# Designing an antibody against cold shock protein CspA

This site on CspA, a cold shock DNA binding protein from Methylobacteriaceae, mixes acidic and basic side chains with exposed hydrophobic ones. A binder must cover the greasy patches while accommodating charges of both signs. All structures and binding effects described here are computed, and none is measured.

Target: MATGTVKWFNETKGYGFIQPDNGGKDVFVHISAVERAGLRDLAEGQKVTYEVEIDRKSGKESAGQLQVA

Starting antibody Fv: VH: EVQLVESGGGLVQPGGSLRLSCAASGFRFRFYEMNWVRQAPGKGLEWVGEINDKIYGYTTHYAESVKGRFTISRDDSKNSLYLQMNSLKTEDTAVYYCAREEFFYSLSPGSKYEMEPWGQGTTVTVSS VL: DIVMTQTPLSLSVTPGQPASISCKSSQSLLFQYNIYTLNWVLQKPGQSPQRLIYEASKLVSGVPDRFSGSGSGTDFTLKISRVEAEDVGVYYCMQDLTLKTFGQGTKLEIK

Folding the sequences together gives this model.
């Protein structure tokens, strides 16, 4: 379980980034993870908890299991 | 609630054409990869092909058994997935399912996928 | 194409007894991060298929914990610790590392 702050999210493009609270690289988040969490979108500055997943298309780390803090 | 409904199946002669549809609801269809899977009578499941979302350029991939004869397309404004089947053969006789794909692999031991939605299928019969 | 081979193709089990199904792939199913892209799918009589296990060993939400998956590389196993009547159907392994390929299926019946 990790925590972070939404850096930006673009509903039209269907993705955004979360800045981890403990530092490190921003974490990609796809809109499908937002929908799985029962959310419509994410807003800049929003506090979230998440688990790290692997984006199947890019092979890079992404956020899933989102909960708004 | 996520729902997929296939339609357009029927009886067709070998060499003919048929177009299947899959109507999606309950999720933002345009952001998901979609798949077609078929099952011949009394046989196992066979993947037919996939179409990616707009982010990945709507790219398609096909099983070798249908490549060149089948075309997958989508209309995101209508939440609809299509399978155009040309040059049909008797071995294409099957129930055809559409299915939504998950985009991510889990690294966390606590993460779980939710049940993947599948349609209920539409039957295609190619008789010679 | 990656070929998936299941054994056995048919299995008849007394209720309460364990069941085991083997699946072998023609090449490694390793993606990245020690993730093996092997799935187990159940089709109950008269129903659409449903995924039980993803990434070789992870249970889909709502799947009973009497189901377990294991394996790596090219060799994978689905186990049911105690078979129940509701477990009847055809079990498929399916790889999704490159394209998608199903095994032939294993029909599970109750004696």
């Amino acid at each position: 379980m990790a925590t972070g702050t939404v850096k930006w999210f673009n509903e039209t493009k269907g993705y955004g980034f979360i800045q981890p609270d403990n530092g490190g690289k921003d974490v990609f988040v796809h809109i499908s993870a937002v929908e799985r969490a029962g959310l419509r979108d994410l807003a800049e500055g929003q506090k979230v908890t998440y688990e790290v997943e692997i984006d199947r298309k890019s092979g890079k780390e992404s956020a899933g299991q989102l909960q708004v803090a | 609630e996520v729902q997929l409904v296939e339609s357009g199946g029927g009886l067709v002669q070998p060499g003919g054409s048929l177009r299947l549809s899959c109507a999606a609801s309950g999720f933002r269809f345009r952001f998901y990869e979609m798949n077609w899977v078929r099952q011949a009578p009394g046989k196992g499941l066979e993947w037919v092909g996939e179409i990616n979302d707009k982010i990945y350029g709507y790219t398609t991939h096909y099983a070798e058994s249908v490549k060149g004869r089948f075309t997958i397309s989508r209309d995101d404004s209508k939440n609809s997935l299509y399978l155009q089947m040309n040059s049909l053969k008797t071995e294409d006789t099957a129930v055809y399912y559409c299915a939504r794909e998950e985009f991510f692999y889990s690294l966390s031991p606590g993460s779980k996928y939710e049940m993947e939605p599948w349609g209920q299928g539409t039957t295609v019969t190619v008789s010679s | 194409d990656i070929v998936m081979t299941q054994t056995p193709l048919s299995l008849s089990v007394t209720p309460g007894q364990p069941a085991s199904i083997s699946c072998k792939s023609s090449q490694s199913l390793l993606f990245q991060y020690n993730i093996y892209t092997l799935n187990w799918v159940l089709q109950k009589p008269g129903q659409s298929p449903q995924r039980l296990i993803y990434e070789a060993s992870k249970l889909v939400s709502g799947v009973p914990d009497r189901f377990s998956g294991s394996g790596s590389g090219t060799d994978f196993t689905l186990k049911i610790s105690r078979v129940e009547a509701e477990d009847v159907g055809v079990y498929y392994c399916m790889q999704d590392l490159t394209l998608k390929t199903f095994g032939q299926g294993t029909k599970l019946e109750i004696k």

Binder residues carry H: for the heavy chain or L: for the light chain, and unprefixed residues belong to the target. Numbering is sequential along each chain. Each round tests a swap on the running best, initially the starting design.

## Round 1

Q: H:Tyr105 forms a backbone hydrogen bond with Ile54, and it rests against and hydrogen-bonds to Arg56. Does swapping H:tyrosine 105 to arginine compromise binding?

A: No, predicted binding is intact, though no better, so tyrosine stays. Arginine keeps the backbone bond and still lies against Arg56, despite their like charges. Elsewhere, H:Ile55 meets Tyr15. The tyrosine ring appears dispensable.

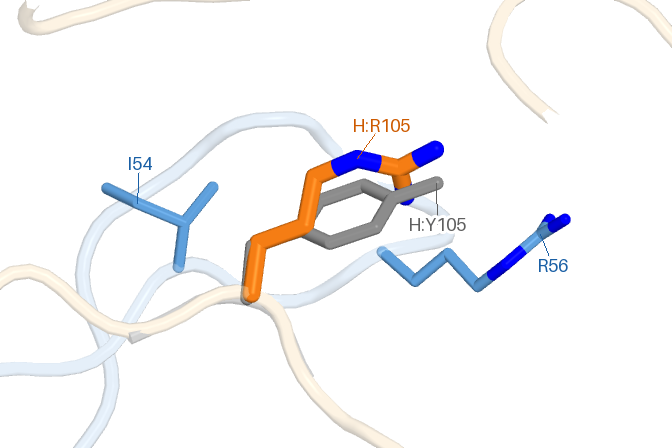
H:Tyr105 (gray) and its arginine replacement (orange) appear with target Ile54 and Arg56 (blue). These views use one predicted model apiece and draw its polar contacts as dashes; the text follows the consensus of the predictions, so the two can differ.

## Round 2

Q: H:Phe27, in the CDR-H1 loop, only grazes Glu35. Would swapping H:phenylalanine 27 to methionine give a better binder?

A: No, the prediction is an equivalent binder, and the swap is dropped. Methionine has no lasting target contact. Elsewhere, the changes include a hydrogen bond gained at His30 and another lost at Glu51. The position probably contributes little directly.

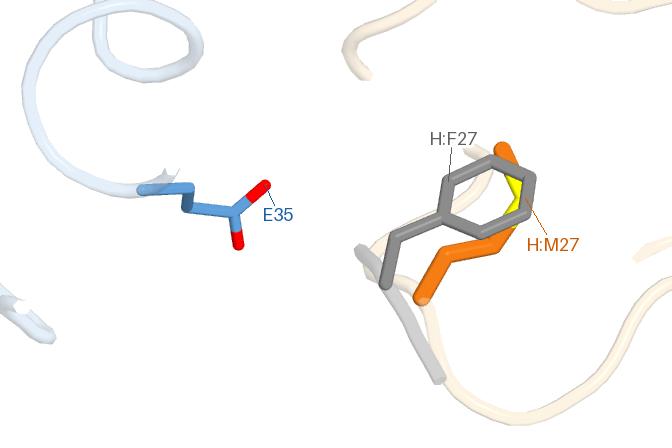
The swap of H:phenylalanine 27 to methionine is shown with Glu35.

## Round 3

Q: H:Phe31, in CDR-H1, lies against Lys13, Gly14 and Ile31. Does swapping H:phenylalanine 31 to aspartate improve or worsen binding?

A: It greatly worsens predicted binding, so phenylalanine stays. The variant cannot be placed reliably on the target, leaving its contacts unknown. A small, charged carboxylate is probably a poor substitute for a broad nonpolar ring, even near a lysine.

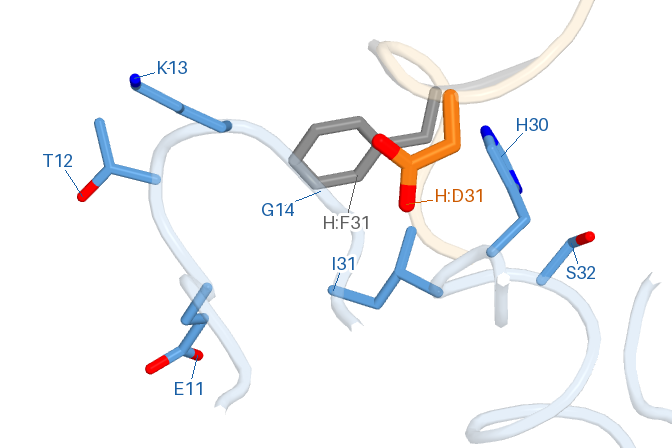
The swap of H:phenylalanine 31 to aspartate is overlaid on the earlier pose, near Lys13, Gly14 and Ile31.

## Round 4

Q: H:Ser106, in CDR-H3, brushes Glu53. Should H:serine 106 to aspartate be considered a gain-of-binding swap?

A: No, it is predicted to lose binding and is discarded. Aspartate puts a negative charge beside Glu53. That repulsion plausibly outweighs a new salt bridge between H:Glu50 and Lys57.

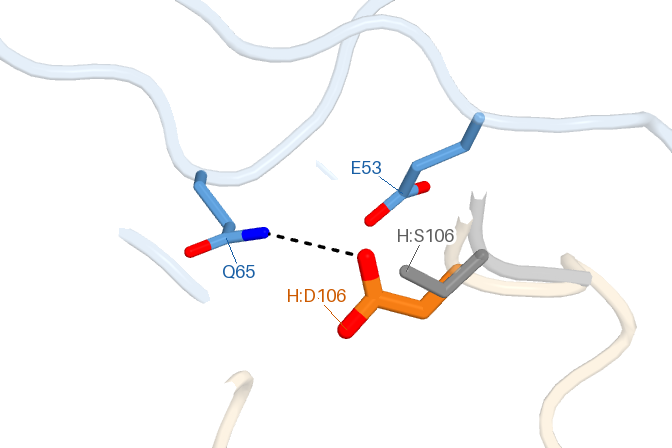
The swap of H:serine 106 to aspartate is shown with Glu53 and Gln65.

## Round 5

Q: H:Arg28, in CDR-H1, forms salt bridges with Glu11 and Glu35 and leans on Ile31, Glu35 and Arg40. With H:arginine 28 to tyrosine, how would the binder fare against the running best?

A: Worse, by prediction, so arginine stays. Tyrosine preserves packing with Ile31 and Glu35, along with hydrogen bonds from its own backbone to Glu35 and from its side chain to the Arg40 backbone. The lost salt bridges are the likely cost.

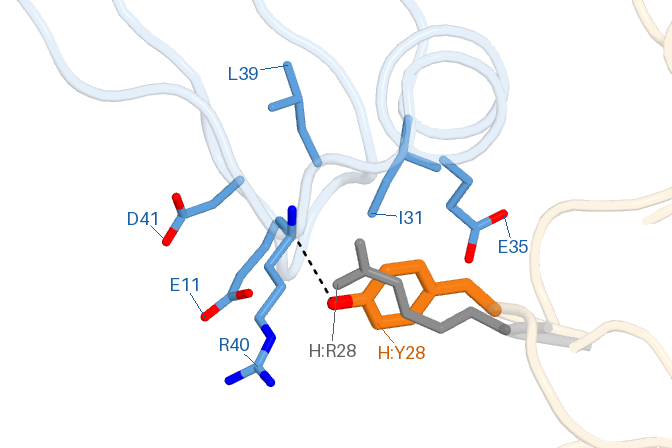
The swap of H:arginine 28 to tyrosine is shown with Glu11, Ile31, Glu35 and Arg40.

## Round 6

Q: H:Lys112, in CDR-H3, just reaches Gln65. Does swapping H:lysine 112 to threonine compromise binding?

A: No, computed binding holds about level, and the running best is unchanged. Threonine also skims Gln65, while H:Ser108 loses its hydrogen bond to Glu51. The lysine's length and charge seem to matter little here.

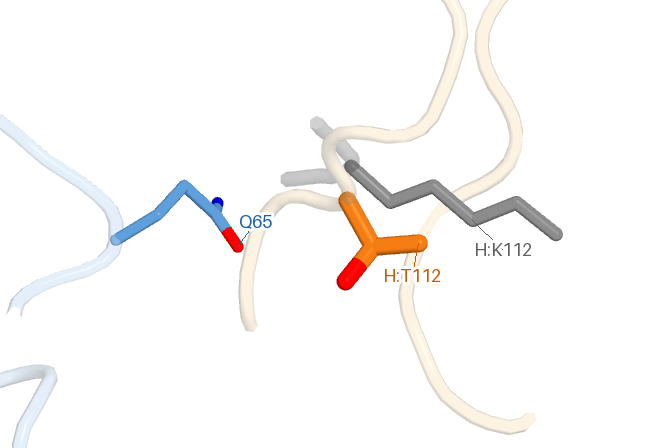
The swap of H:lysine 112 to threonine is shown with Gln65.

## Round 7

Q: H:Tyr32, in CDR-H1, sits against Ser32 and Glu35 on a target helix and hydrogen-bonds to Glu35. Would swapping H:tyrosine 32 to leucine give a better binder?

A: No, a worse binder is predicted, and tyrosine stays. Leucine hardly reaches Ser32 and has no hydroxyl to offer Glu35, which likely explains the decline. H:Glu101 also loses its salt bridge to Arg56, although contacts appear elsewhere at His30 and Lys57.

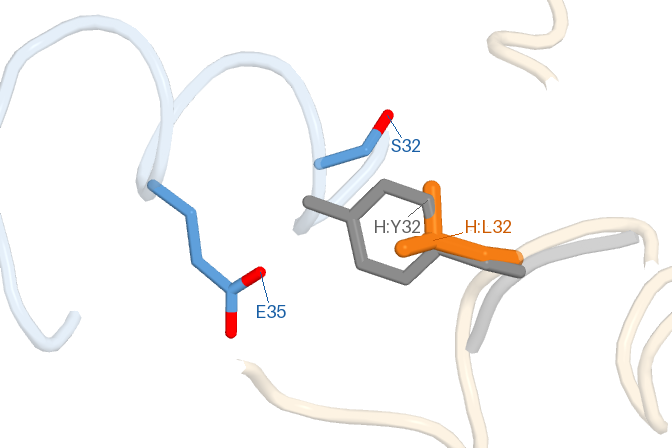
The swap of H:tyrosine 32 to leucine is shown with Ser32 and Glu35.

## Round 8

Q: H:Arg28 pairs its charge with Glu11 and Glu35. Does swapping H:arginine 28 to histidine improve or worsen binding?

A: It worsens modelled binding and is set aside. Histidine hydrogen-bonds to these glutamates and lies against Ile31 and Glu35. It is mostly uncharged at neutral pH, suggesting that hydrogen bonds alone cannot replace the salt bridges.

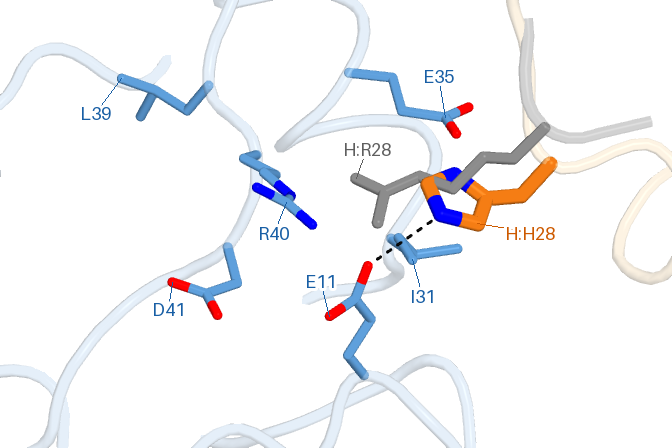
The swap of H:arginine 28 to histidine is shown with Glu11, Ile31, Glu35 and Arg40.

## Round 9

Q: H:Tyr105, in CDR-H3, holds Ile54 through its backbone and Arg56 through its side chain. Should H:tyrosine 105 to glutamine be considered a gain-of-binding swap?

A: No, its predicted effect is neutral, and it is not kept. The pose shifts, leaving glutamine in light contact with residues including His30, Arg36 and Asp55. The Ile54 backbone bond and bonds to Arg56 disappear, but new CDR-H2 contacts with His30 and Tyr15 may compensate.

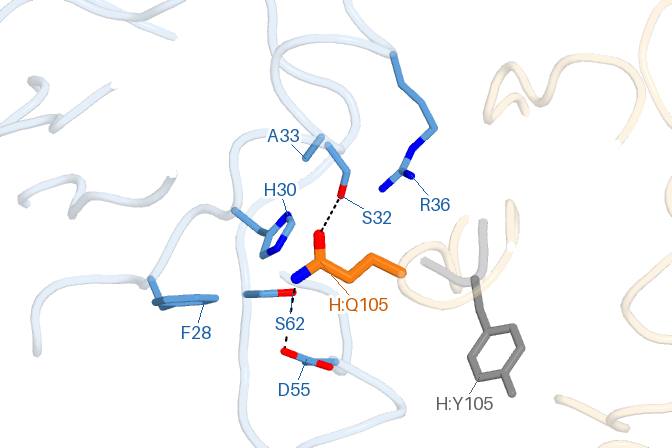
The swap of H:tyrosine 105 to glutamine is shown near His30, Arg36 and Asp55, with the old binder overlaid on the new pose.

## Round 10

Q: H:Phe31 covers Lys13, Gly14 and Ile31. With H:phenylalanine 31 to arginine, how would the binder fare against the running best?

A: It is predicted to fare far worse, so phenylalanine remains. No trustworthy bound arrangement emerges. Since charges of either sign do badly, this patch probably needs a nonpolar surface.

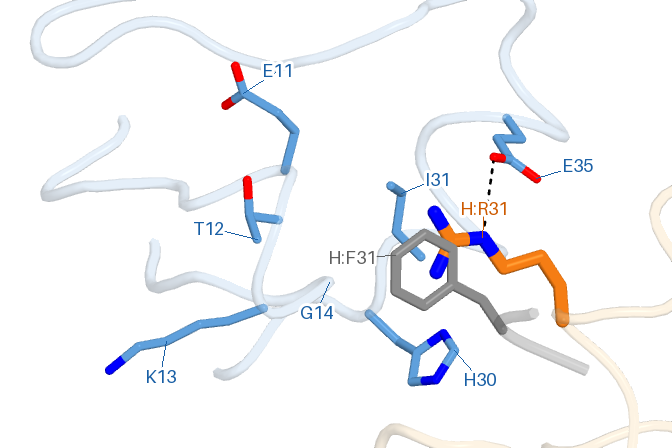
The swap of H:phenylalanine 31 to arginine is shown with Lys13, Gly14 and Ile31.

## Round 11

Q: H:Arg28 spans Glu11, Ile31, Glu35 and Arg40. Does swapping H:arginine 28 to asparagine compromise binding?

A: Yes, predicted binding is compromised, and the swap is dropped. Asparagine engages only Glu35, through packing and a hydrogen bond. Tyrosine, histidine and asparagine all forfeit the salt bridges, which points to a need for positive charge with long reach.

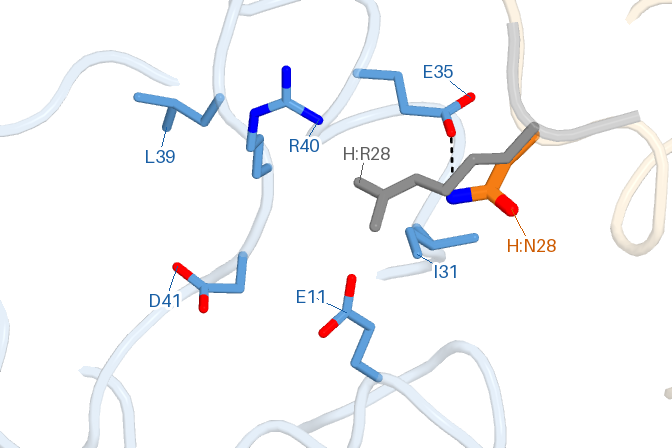
The swap of H:arginine 28 to asparagine is shown with Glu11, Ile31, Glu35 and Arg40.

## Round 12

Q: H:Phe103, in CDR-H3, presses against His30 and Lys57 and shares a backbone hydrogen bond with Arg56. Would swapping H:phenylalanine 103 to leucine give a better binder?

A: Yes, a better binder is predicted, and it becomes the running best. Leucine keeps the backbone bond but gives up the ring's packing, while H:Glu50 gains a salt bridge to Lys57. A smaller side chain may fit more easily. The new bridge is not a sufficient explanation, since it also appears in poorer variants.

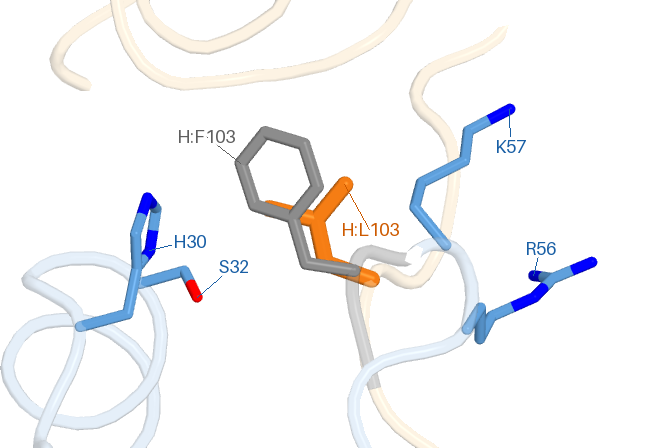
The swap of H:phenylalanine 103 to leucine is shown with His30, Ser32, Arg56 and Lys57.

## Round 13

Q: H:Glu33, in CDR-H1, forms a salt bridge with Lys57. Does swapping H:glutamate 33 to aspartate improve or worsen binding?

A: It improves computed binding and joins H:Leu103 in the running best. Aspartate keeps the bridge, while H:Glu50 releases Lys57 and L:Ile35 loses its packing with Ile54. The shorter acid may hold the lysine with less flexibility, but the contacts alone do not explain the gain.

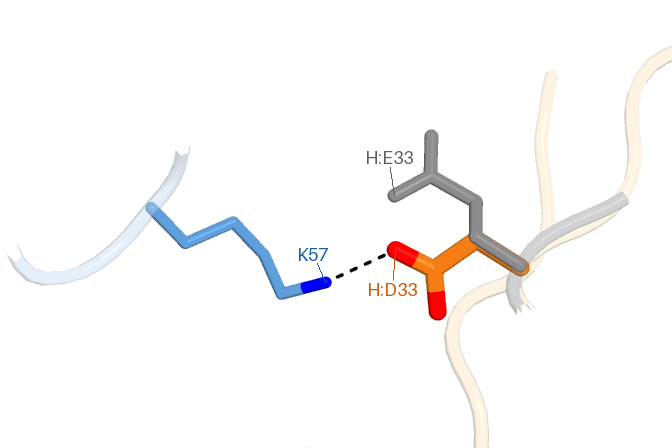
The swap of H:glutamate 33 to aspartate is shown with Lys57.

## Round 14

Q: H:Ile55, in CDR-H2, makes glancing contact with Lys13. Should H:isoleucine 55 to serine be considered a gain-of-binding swap?

A: Yes, it gains predicted binding and is carried forward. Serine makes no steady contact, and H:Arg28 stops packing against Arg40, so no new interaction accounts for the result. A small polar residue may suit a spot where isoleucine has little to cover.

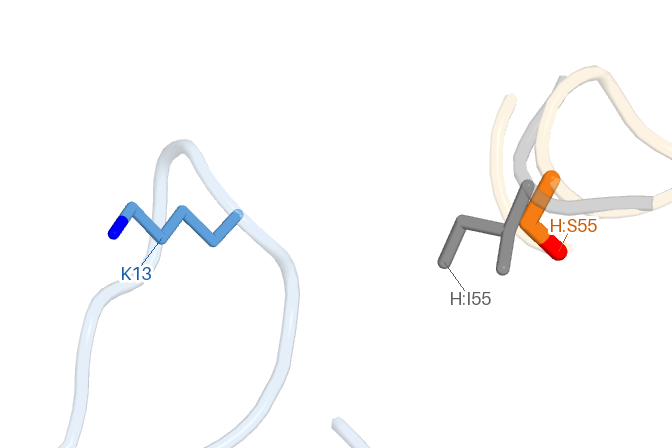
The swap of H:isoleucine 55 to serine is shown with Lys13.

## Round 15

Q: H:Asn52, in CDR-H2, now only brushes Lys57. With H:asparagine 52 to arginine, how would the binder fare against the running best?

A: Far worse, by prediction, so asparagine stays. Arginine lies against the similarly charged Lys57, and H:Ser106 loses a hydrogen bond to Gln65. Repulsion and crowding beside the lysine are the likely causes.

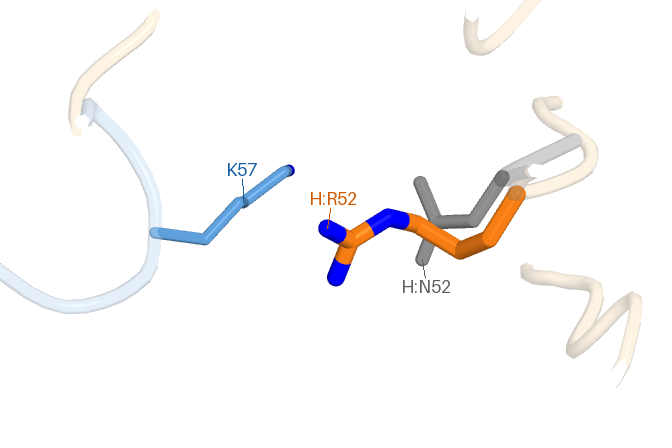
The swap of H:asparagine 52 to arginine is shown with Lys57.

## What this target wants

The overall best design combines H:phenylalanine 103 to leucine, H:glutamate 33 to aspartate and H:isoleucine 55 to serine. It is predicted to bind far better than the start, with a confidently modelled interface.

Final design: VH: EVQLVESGGGLVQPGGSLRLSCAASGFRFRFYDMNWVRQAPGKGLEWVGEINDKSYGYTTHYAESVKGRFTISRDDSKNSLYLQMNSLKTEDTAVYYCAREELFYSLSPGSKYEMEPWGQGTTVTVSS VL: DIVMTQTPLSLSVTPGQPASISCKSSQSLLFQYNIYTLNWVLQKPGQSPQRLIYEASKLVSGVPDRFSGSGSGTDFTLKISRVEAEDVGVYYCMQDLTLKTFGQGTKLEIK

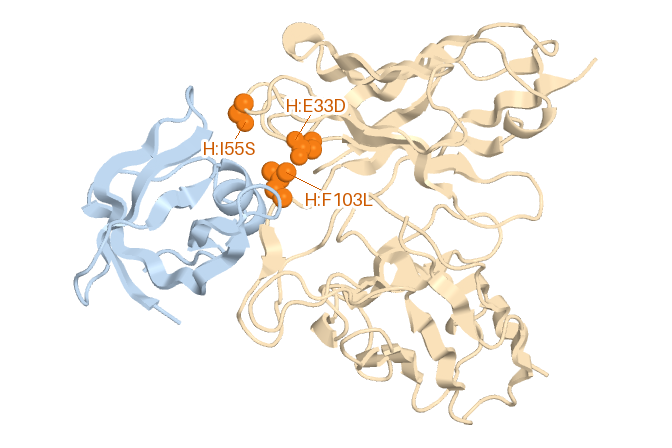
The whole complex shows the target in pale blue, the binder in pale orange and the changed side chains as orange spheres.

In CDR-H1, the predictions favor long, positive H:Arg28 for Glu11 and Glu35, the nonpolar ring of H:Phe31 over Lys13, Gly14 and Ile31, and hydrogen-bonding H:Tyr32 against the helix. A short acid, H:Asp33, suits Lys57.

In the modelled CDR-H3, H:Leu103, H:Tyr105 and H:Leu107 bond backbone to backbone with Arg56, Ile54 and Val52, and H:Glu101 pairs with Arg56. H:Phe104, H:Leu107, L:Phe31 and L:Tyr33 surround Ile54, though no swap tests them. Leucine is favored over phenylalanine at H:103 and serine over isoleucine at H:55, while H:27, H:105 and H:112 tolerate the swaps tried.

The predictions argue against putting a charge at H:31, removing the charge at H:28 or trading H:Tyr32 for leucine. They also disfavor an acid at H:106 beside Glu53 and a bulky base at H:52 beside Lys57.